# Exploring mutations in a nanobody against a DUF7344 protein

The surface this nanobody covers is mostly helical, with acidic side chains interspersed among hydrophobic ones. It belongs to a DUF7344 domain-containing protein from Halobacteria.

Target sequence: MVGPQEADETANTVFEILSHQRRRYALECLREYENPLPLADLADEVAVREYDASLPEISAETVKRVYLSLYHTHVPKLAAAEYVRYSQDRDTVTLRVHSEQAEHLRAQLESSRPVTN

Starting nanobody: QVQLQESGGGLVQAGGSLRLSCAASGSTFSIKAMGWYRQAPGKEREFVAGINRDGNTNYADSVKGRFTISRDNDTVYLQMNSLKPEDTAVYYCAASLLFVLKYLGSVDYWGQGTQVTVSS

Structure prediction before any mutation:
Amino acid sequence: MVGPQEADETANTVFEILSHQRRRYALECLREYENPLPLADLADEVAVREYDASLPEISAETVKRVYLSLYHTHVPKLAAAEYVRYSQDRDTVTLRVHSEQAEHLRAQLESSRPVTN
Amino acid sequence: QVQLQESGGGLVQAGGSLRLSCAASGSTFSIKAMGWYRQAPGKEREFVAGINRDGNTNYADSVKGRFTISRDNDTVYLQMNSLKPEDTAVYYCAASLLFVLKYLGSVDYWGQGTQVTVSS
């Protein structure tokens, strides 16, 4: 079956990536900074957004949990989807900019809305 | 502890220019970003411009092309050209321990504010 009911696997992947708020915050930070960011600094940025608090008000344990979640789960998902590049040697994350997929992601992040299928 | 001291506000006619300064003192080595927010009566405080230690600059769309932020050590400057009545506000120096000043929640230190009034 073809025509208007054809599934869009790219839209489904983008929806999955943006379904977690931590991944959305991480992408927002990386887009706004536009340079390689150490994962520890990304964790700080994300923690401040998630907890709506200044960095000194957030416990070191909380930031460590955000860091570990980024390291073990979210950065791997973002890298597999080619939204970011992770450098193991430097422990840094960089936003990857690719064609139409990156442009759709940018527009959705600016609107603060999840990408739909 | 960081203290921020603004100067350079005042009254100016539309089309004119002003230059704001903000000097940071105290434990400034951990500051990663500095810049400016503004608040007009009855409105929310809004981001104007920011510069981080890497030299990366950001501007609100409403001021892009008219305002220029710059840094010399722990002092930041905001050159405001082609001023409009809608630029009238209290301008606050802001500093952050994070890189992205554009997010209001990242601001760790505020100045006392300096009034900018643009008359038609």

All structures and binding effects here are predicted by computer, not measured at the bench. Each design mutates the incumbent, the best design so far. Mutated residues are always the nanobody's, and the partners they touch are the target's.

## N58->L and F99->M

N58 grazes the target's E32, while F99 rests on Y33 and L37 and makes a backbone hydrogen bond to E45. What do leucine and methionine do here?

Predicted affinity increases, giving a new incumbent. L58 lies against Y33 and E34. M99 trades Y33 for D41, and the nanobody's K32 gains a salt bridge to D44. Leucine may cover the tyrosine ring better, but either mutation could be responsible.

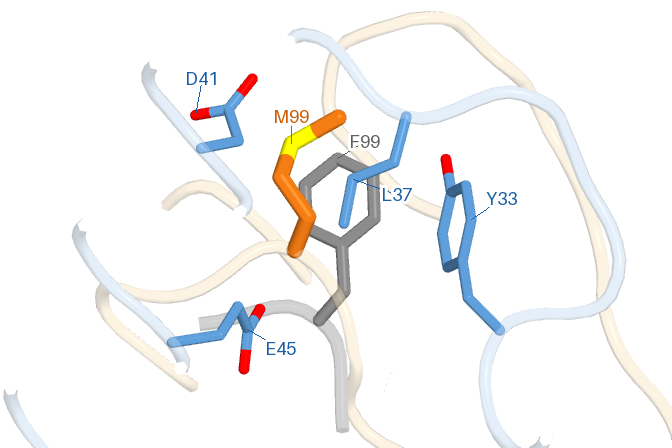
F99->M beside target Y33, L37, D41 and E45, with the old side chain gray, the new orange and the target blue. Throughout, dashed lines are the polar contacts of just the one model drawn; only those that persist from model to model count as bonds in the text.

## N56->I and K102->R

N56 hydrogen-bonds to Y33, and K102 skims E32 and E34. How do isoleucine and arginine compare?

The modelled interaction gets stronger, and both carry forward. I56 contacts Y33 and N35. R102 hydrogen-bonds to the E32 backbone and forms a salt bridge with E34, plausibly because arginine's broad head can serve several acceptors.

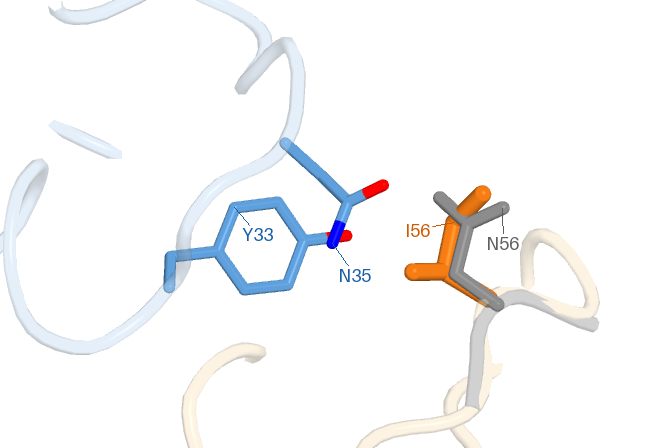
N56->I beside target Y33 and N35.

## R53->S and Y103->R

R53 forms a salt bridge with D41, and Y103 leans on E32 and R49. What if they become serine and arginine?

Predicted affinity decreases, so the incumbent stays. S53 has no lasting partner, R103 sits near the similarly charged R49, and the nanobody's L58 and R102 lose Y33 and E34, respectively. Which change matters most is unclear.

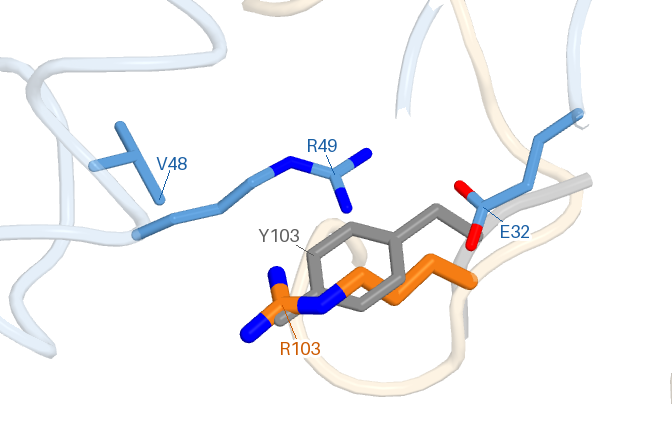
Y103->R beside target E32, V48 and R49.

## L58->Y and R102->S

L58 touches Y33, while R102 engages E32 and E34. How do tyrosine and serine fare?

The modelled interaction gets much weaker, with no reliable placement on the target. Serine is probably too short to replace arginine's contacts, though tyrosine's bulk may also matter.

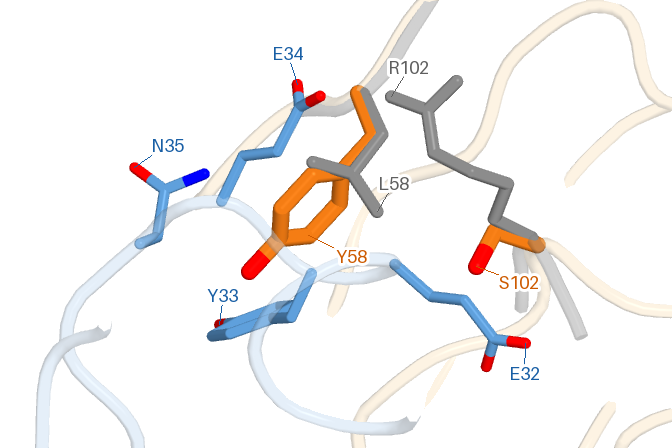
L58->Y and R102->S on the incumbent's pose, near target E32, Y33 and E34.

## L58->N and M99->G

L58 covers Y33, and M99 meets L37, D41 and E45. What happens with asparagine and glycine?

Predicted affinity decreases sharply, and the binding geometry becomes uncertain. Both mutations remove hydrophobic surface, and glycine may also loosen the CDR3 loop.

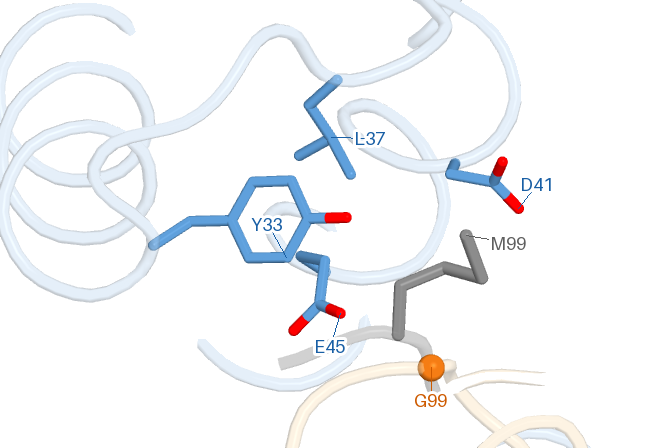
M99->G on the incumbent's pose, near target L37, D41 and E45.

## I56->A and L98->V

I56 contacts Y33 and N35, while L98 nestles among D44, E45 and V48. What do smaller side chains bring?

The modelled interaction gets far weaker. A56 only brushes Y33, V98 swaps V48 for L55, and the nanobody's R102 loses its hydrogen bond to E32. Reduced packing may outweigh the contacts gained elsewhere.

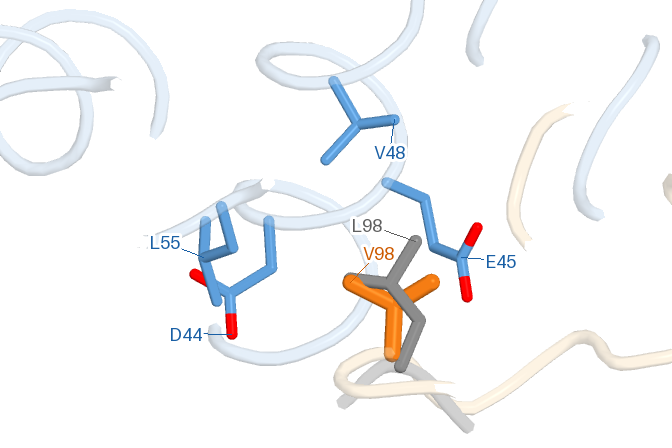
L98->V beside target D44, E45, V48 and L55.

## K32->R and Y103->Q

K32 pairs with D41 and D44, and Y103 touches the target's E32 and R49. How do arginine and glutamine perform?

Predicted affinity decreases greatly. No trustworthy complex emerges, so lost aromatic packing and disturbed salt bridges are only possible explanations.

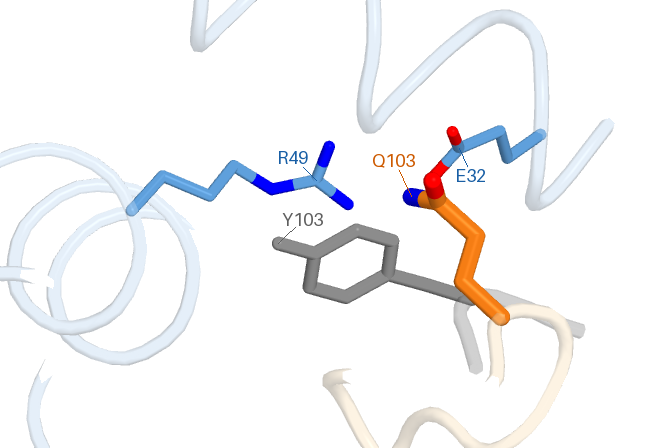
Y103->Q on the incumbent's pose, near target E32 and R49.

## R102->S and Y103->K

Between them, R102 and Y103 contact E32, E34 and R49. What follows from serine and lysine?

The modelled interaction gets much weaker. S102 scarcely reaches E32, and K103 finds no stable partner. The nanobody's L58 and V100 also lose contacts, suggesting that this whole edge loosens.

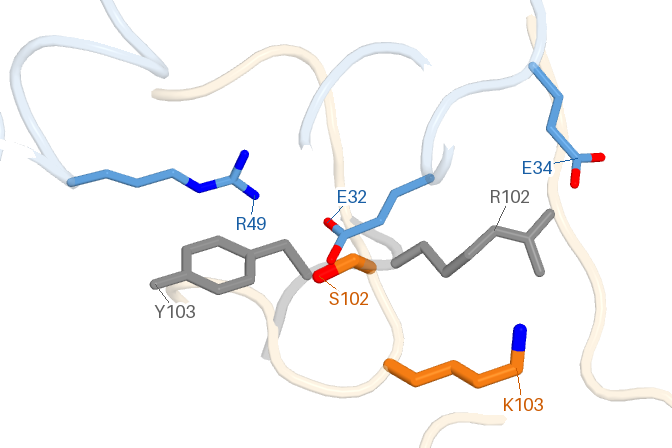
R102->S and Y103->K beside target E32, E34 and R49.

## R53->S and L97->F

R53 pairs with D41, and L97 rests on the target's P56. What about serine and phenylalanine?

Predicted affinity increases, and this design becomes the incumbent. F97 spans L55 and P56, while the nanobody's D108 gains a hydrogen bond to S54. The larger ring probably suits this hydrophobic patch. S53 makes no steady contact, so the old salt bridge appears dispensable here.

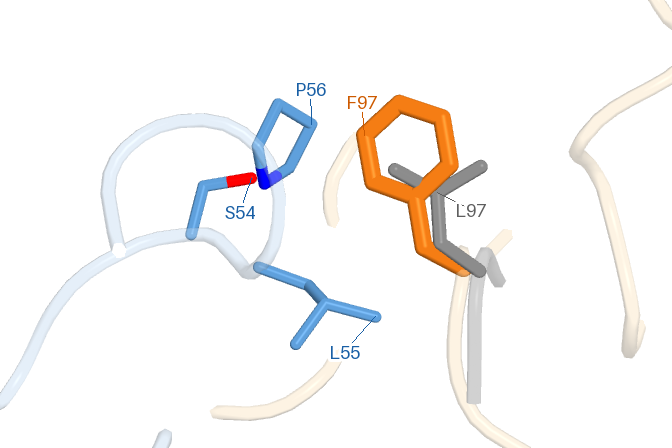
L97->F beside target S54, L55 and P56.

## L58->N and R102->K

L58 lies on Y33, and R102 holds E32. What does restoring the starting residues do?

The modelled interaction gets weaker. N58 only skims E32, Y33 and E34, and K102 just grazes E32. Lysine keeps the charge but loses the hydrogen bond, which may contribute alongside the missing leucine.

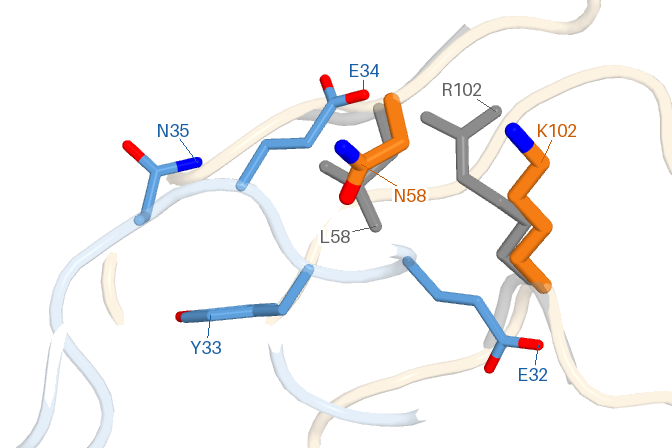
L58->N and R102->K beside target E32, Y33 and E34.

## N52->Y and G105->D

N52 hydrogen-bonds to Y33, and G105 brushes V48. How are tyrosine and aspartate received?

Predicted affinity decreases steeply, leaving no dependable structure. Tyrosine might crowd Y33, or aspartate might sit poorly beside the hydrophobic V48.

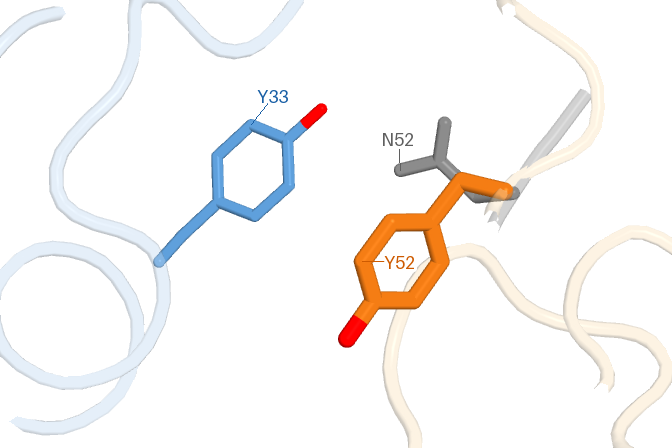
N52->Y on the incumbent's pose, near target Y33.

## K32->R and Y103->R

K32 bridges D41 and D44, while Y103 leans on R49. What if both become arginine?

Predicted affinity is about unchanged, and the incumbent stays. R32 loses the salt bridges, and R103 lies against R49 despite their like charges. The nanobody's M99 gives up L37 and its bond to E45, while its V100 gains C29 and L37. These contacts do not readily explain the tie.

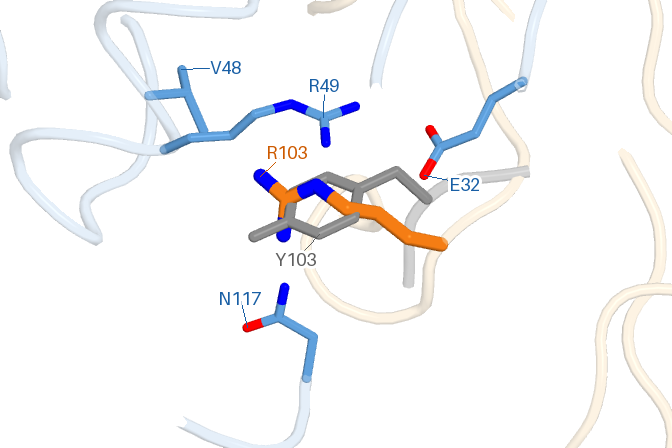
Y103->R beside target E32, V48 and R49.

## F97->L and M99->F

F97 covers L55 and P56, and M99 touches L37, D41 and E45. How do the original leucine and phenylalanine fare now?

The modelled interaction gets far weaker, with no convincing placement. Both residues made contacts in the starting design, so their effect probably depends on context, perhaps including the nanobody's now absent R53.

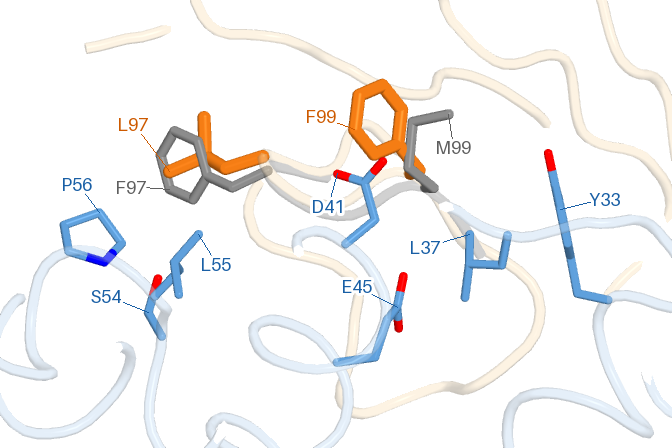
F97->L and M99->F on the incumbent's pose, near target L37, D41, L55 and P56.

## I56->V and F97->Y

I56 sits against Y33, and F97 against L55 and P56. What comes of valine and tyrosine?

The modelled interaction holds roughly steady, so neither is adopted. V56 touches Y33 and N35, and Y97 keeps both partners. Preserving a branched side chain and an aromatic ring seems sufficient.

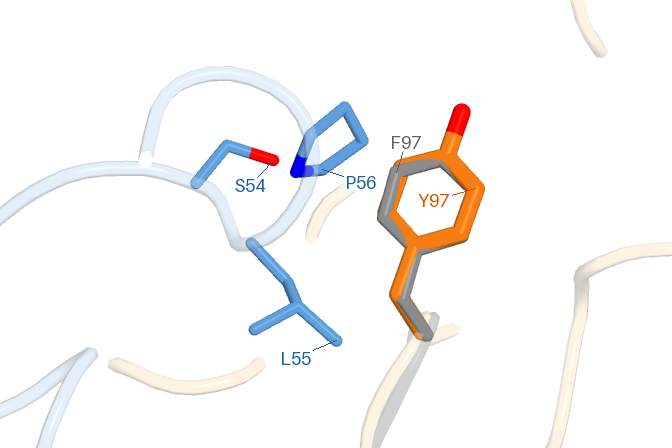
F97->Y beside target S54, L55 and P56.

## I56->S and M99->G

I56 meets Y33, while M99 meets L37, D41 and E45. What do serine and glycine change?

Predicted affinity decreases markedly, and the nanobody cannot be placed with confidence. Lost hydrophobic packing is a likely cause, although neither mutation is tested alone.

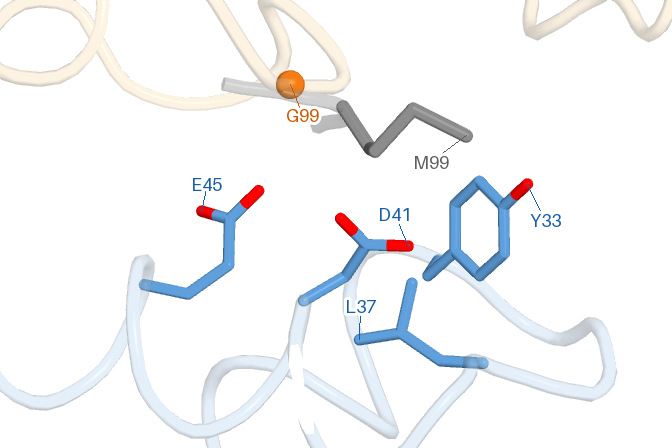
M99->G on the incumbent's pose, near target Y33, L37, D41 and E45.

## L98->R and G105->I

L98 contacts the acidic D44 and E45 as well as V48, which G105 grazes. How do arginine and isoleucine suit these spots?

The modelled interaction gets much weaker, without a credible complex. Despite the nearby acids, position 98 may need leucine's shape, or position 105 may lack room for a side chain.

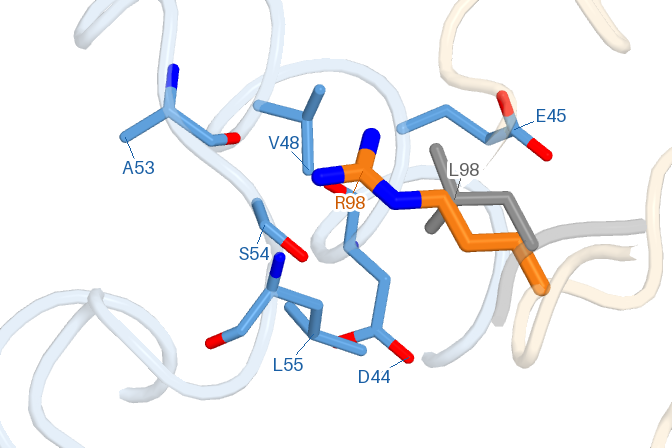
L98->R on the incumbent's pose, near target D44, E45 and V48.

## I56->L and R102->Y

I56 touches Y33, and R102 hydrogen-bonds to the E32 backbone. What happens with leucine and tyrosine?

Predicted affinity decreases substantially, and no reliable arrangement appears. Tyrosine probably cannot reproduce arginine's bonding, and leucine's different branching may add to the cost.

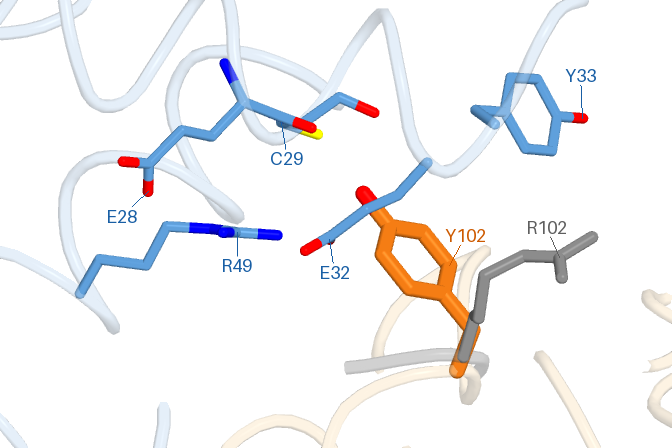
R102->Y on the incumbent's pose, near target E28, C29, E32 and Y33.

## R102->K and Y103->D

R102 holds E32, and Y103 rests on the positive R49. Where do lysine and aspartate lead?

The modelled interaction gets far weaker, with the geometry unresolved. Aspartate could in principle pair with R49, but it removes a ring and adds negative charge near an acidic surface. Lysine may again miss the hydrogen bond.

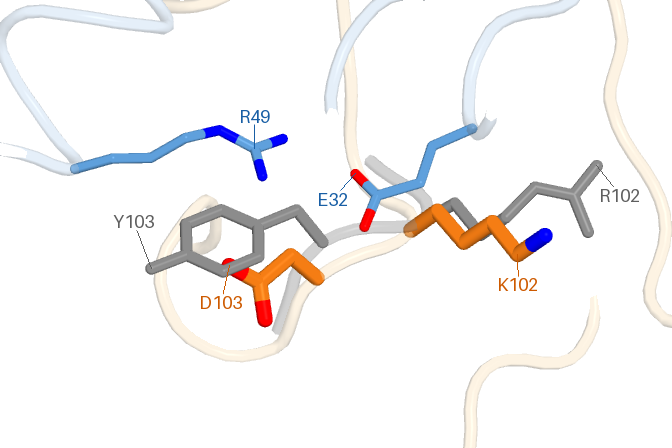
R102->K and Y103->D on the incumbent's pose, near target E32 and R49.

## What this target wants

The best design carries R53->S, N56->I, N58->L, L97->F, F99->M and K102->R, and its predicted affinity is far higher than the starting nanobody's.

Final sequence: QVQLQESGGGLVQAGGSLRLSCAASGSTFSIKAMGWYRQAPGKEREFVAGINSDGITLYADSVKGRFTISRDNDTVYLQMNSLKPEDTAVYYCAASFLMVLRYLGSVDYWGQGTQVTVSS

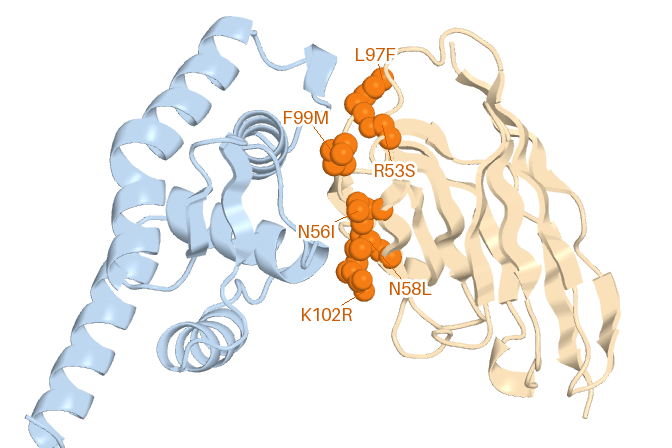
The final complex, with the target pale blue, the nanobody pale orange and mutated side chains as orange spheres.

Because mutations come in pairs, preferences at single positions are inferences. The predictions favor a hydrophobic stretch in CDR3: an aromatic ring at 97 over the target's L55 and P56, leucine at 98 against V48, and methionine at 99 against L37. The nanobody's M99 and V100 add backbone hydrogen bonds to E45.

They also favor surrounding the target's Y33 with asparagine at 52, isoleucine or valine at 56 and leucine at 58, while arginine at 102 reaches the E32 backbone. Lysine at 32 pairs with D41 and D44, and tyrosine at 103 lies against R49, although one design with arginine at both does about as well.

The modelled results argue against very small side chains at 56 and 99, replacing the nanobody's L98 or R102, enlarging its G105, or choosing a residue just because an opposite charge lies nearby.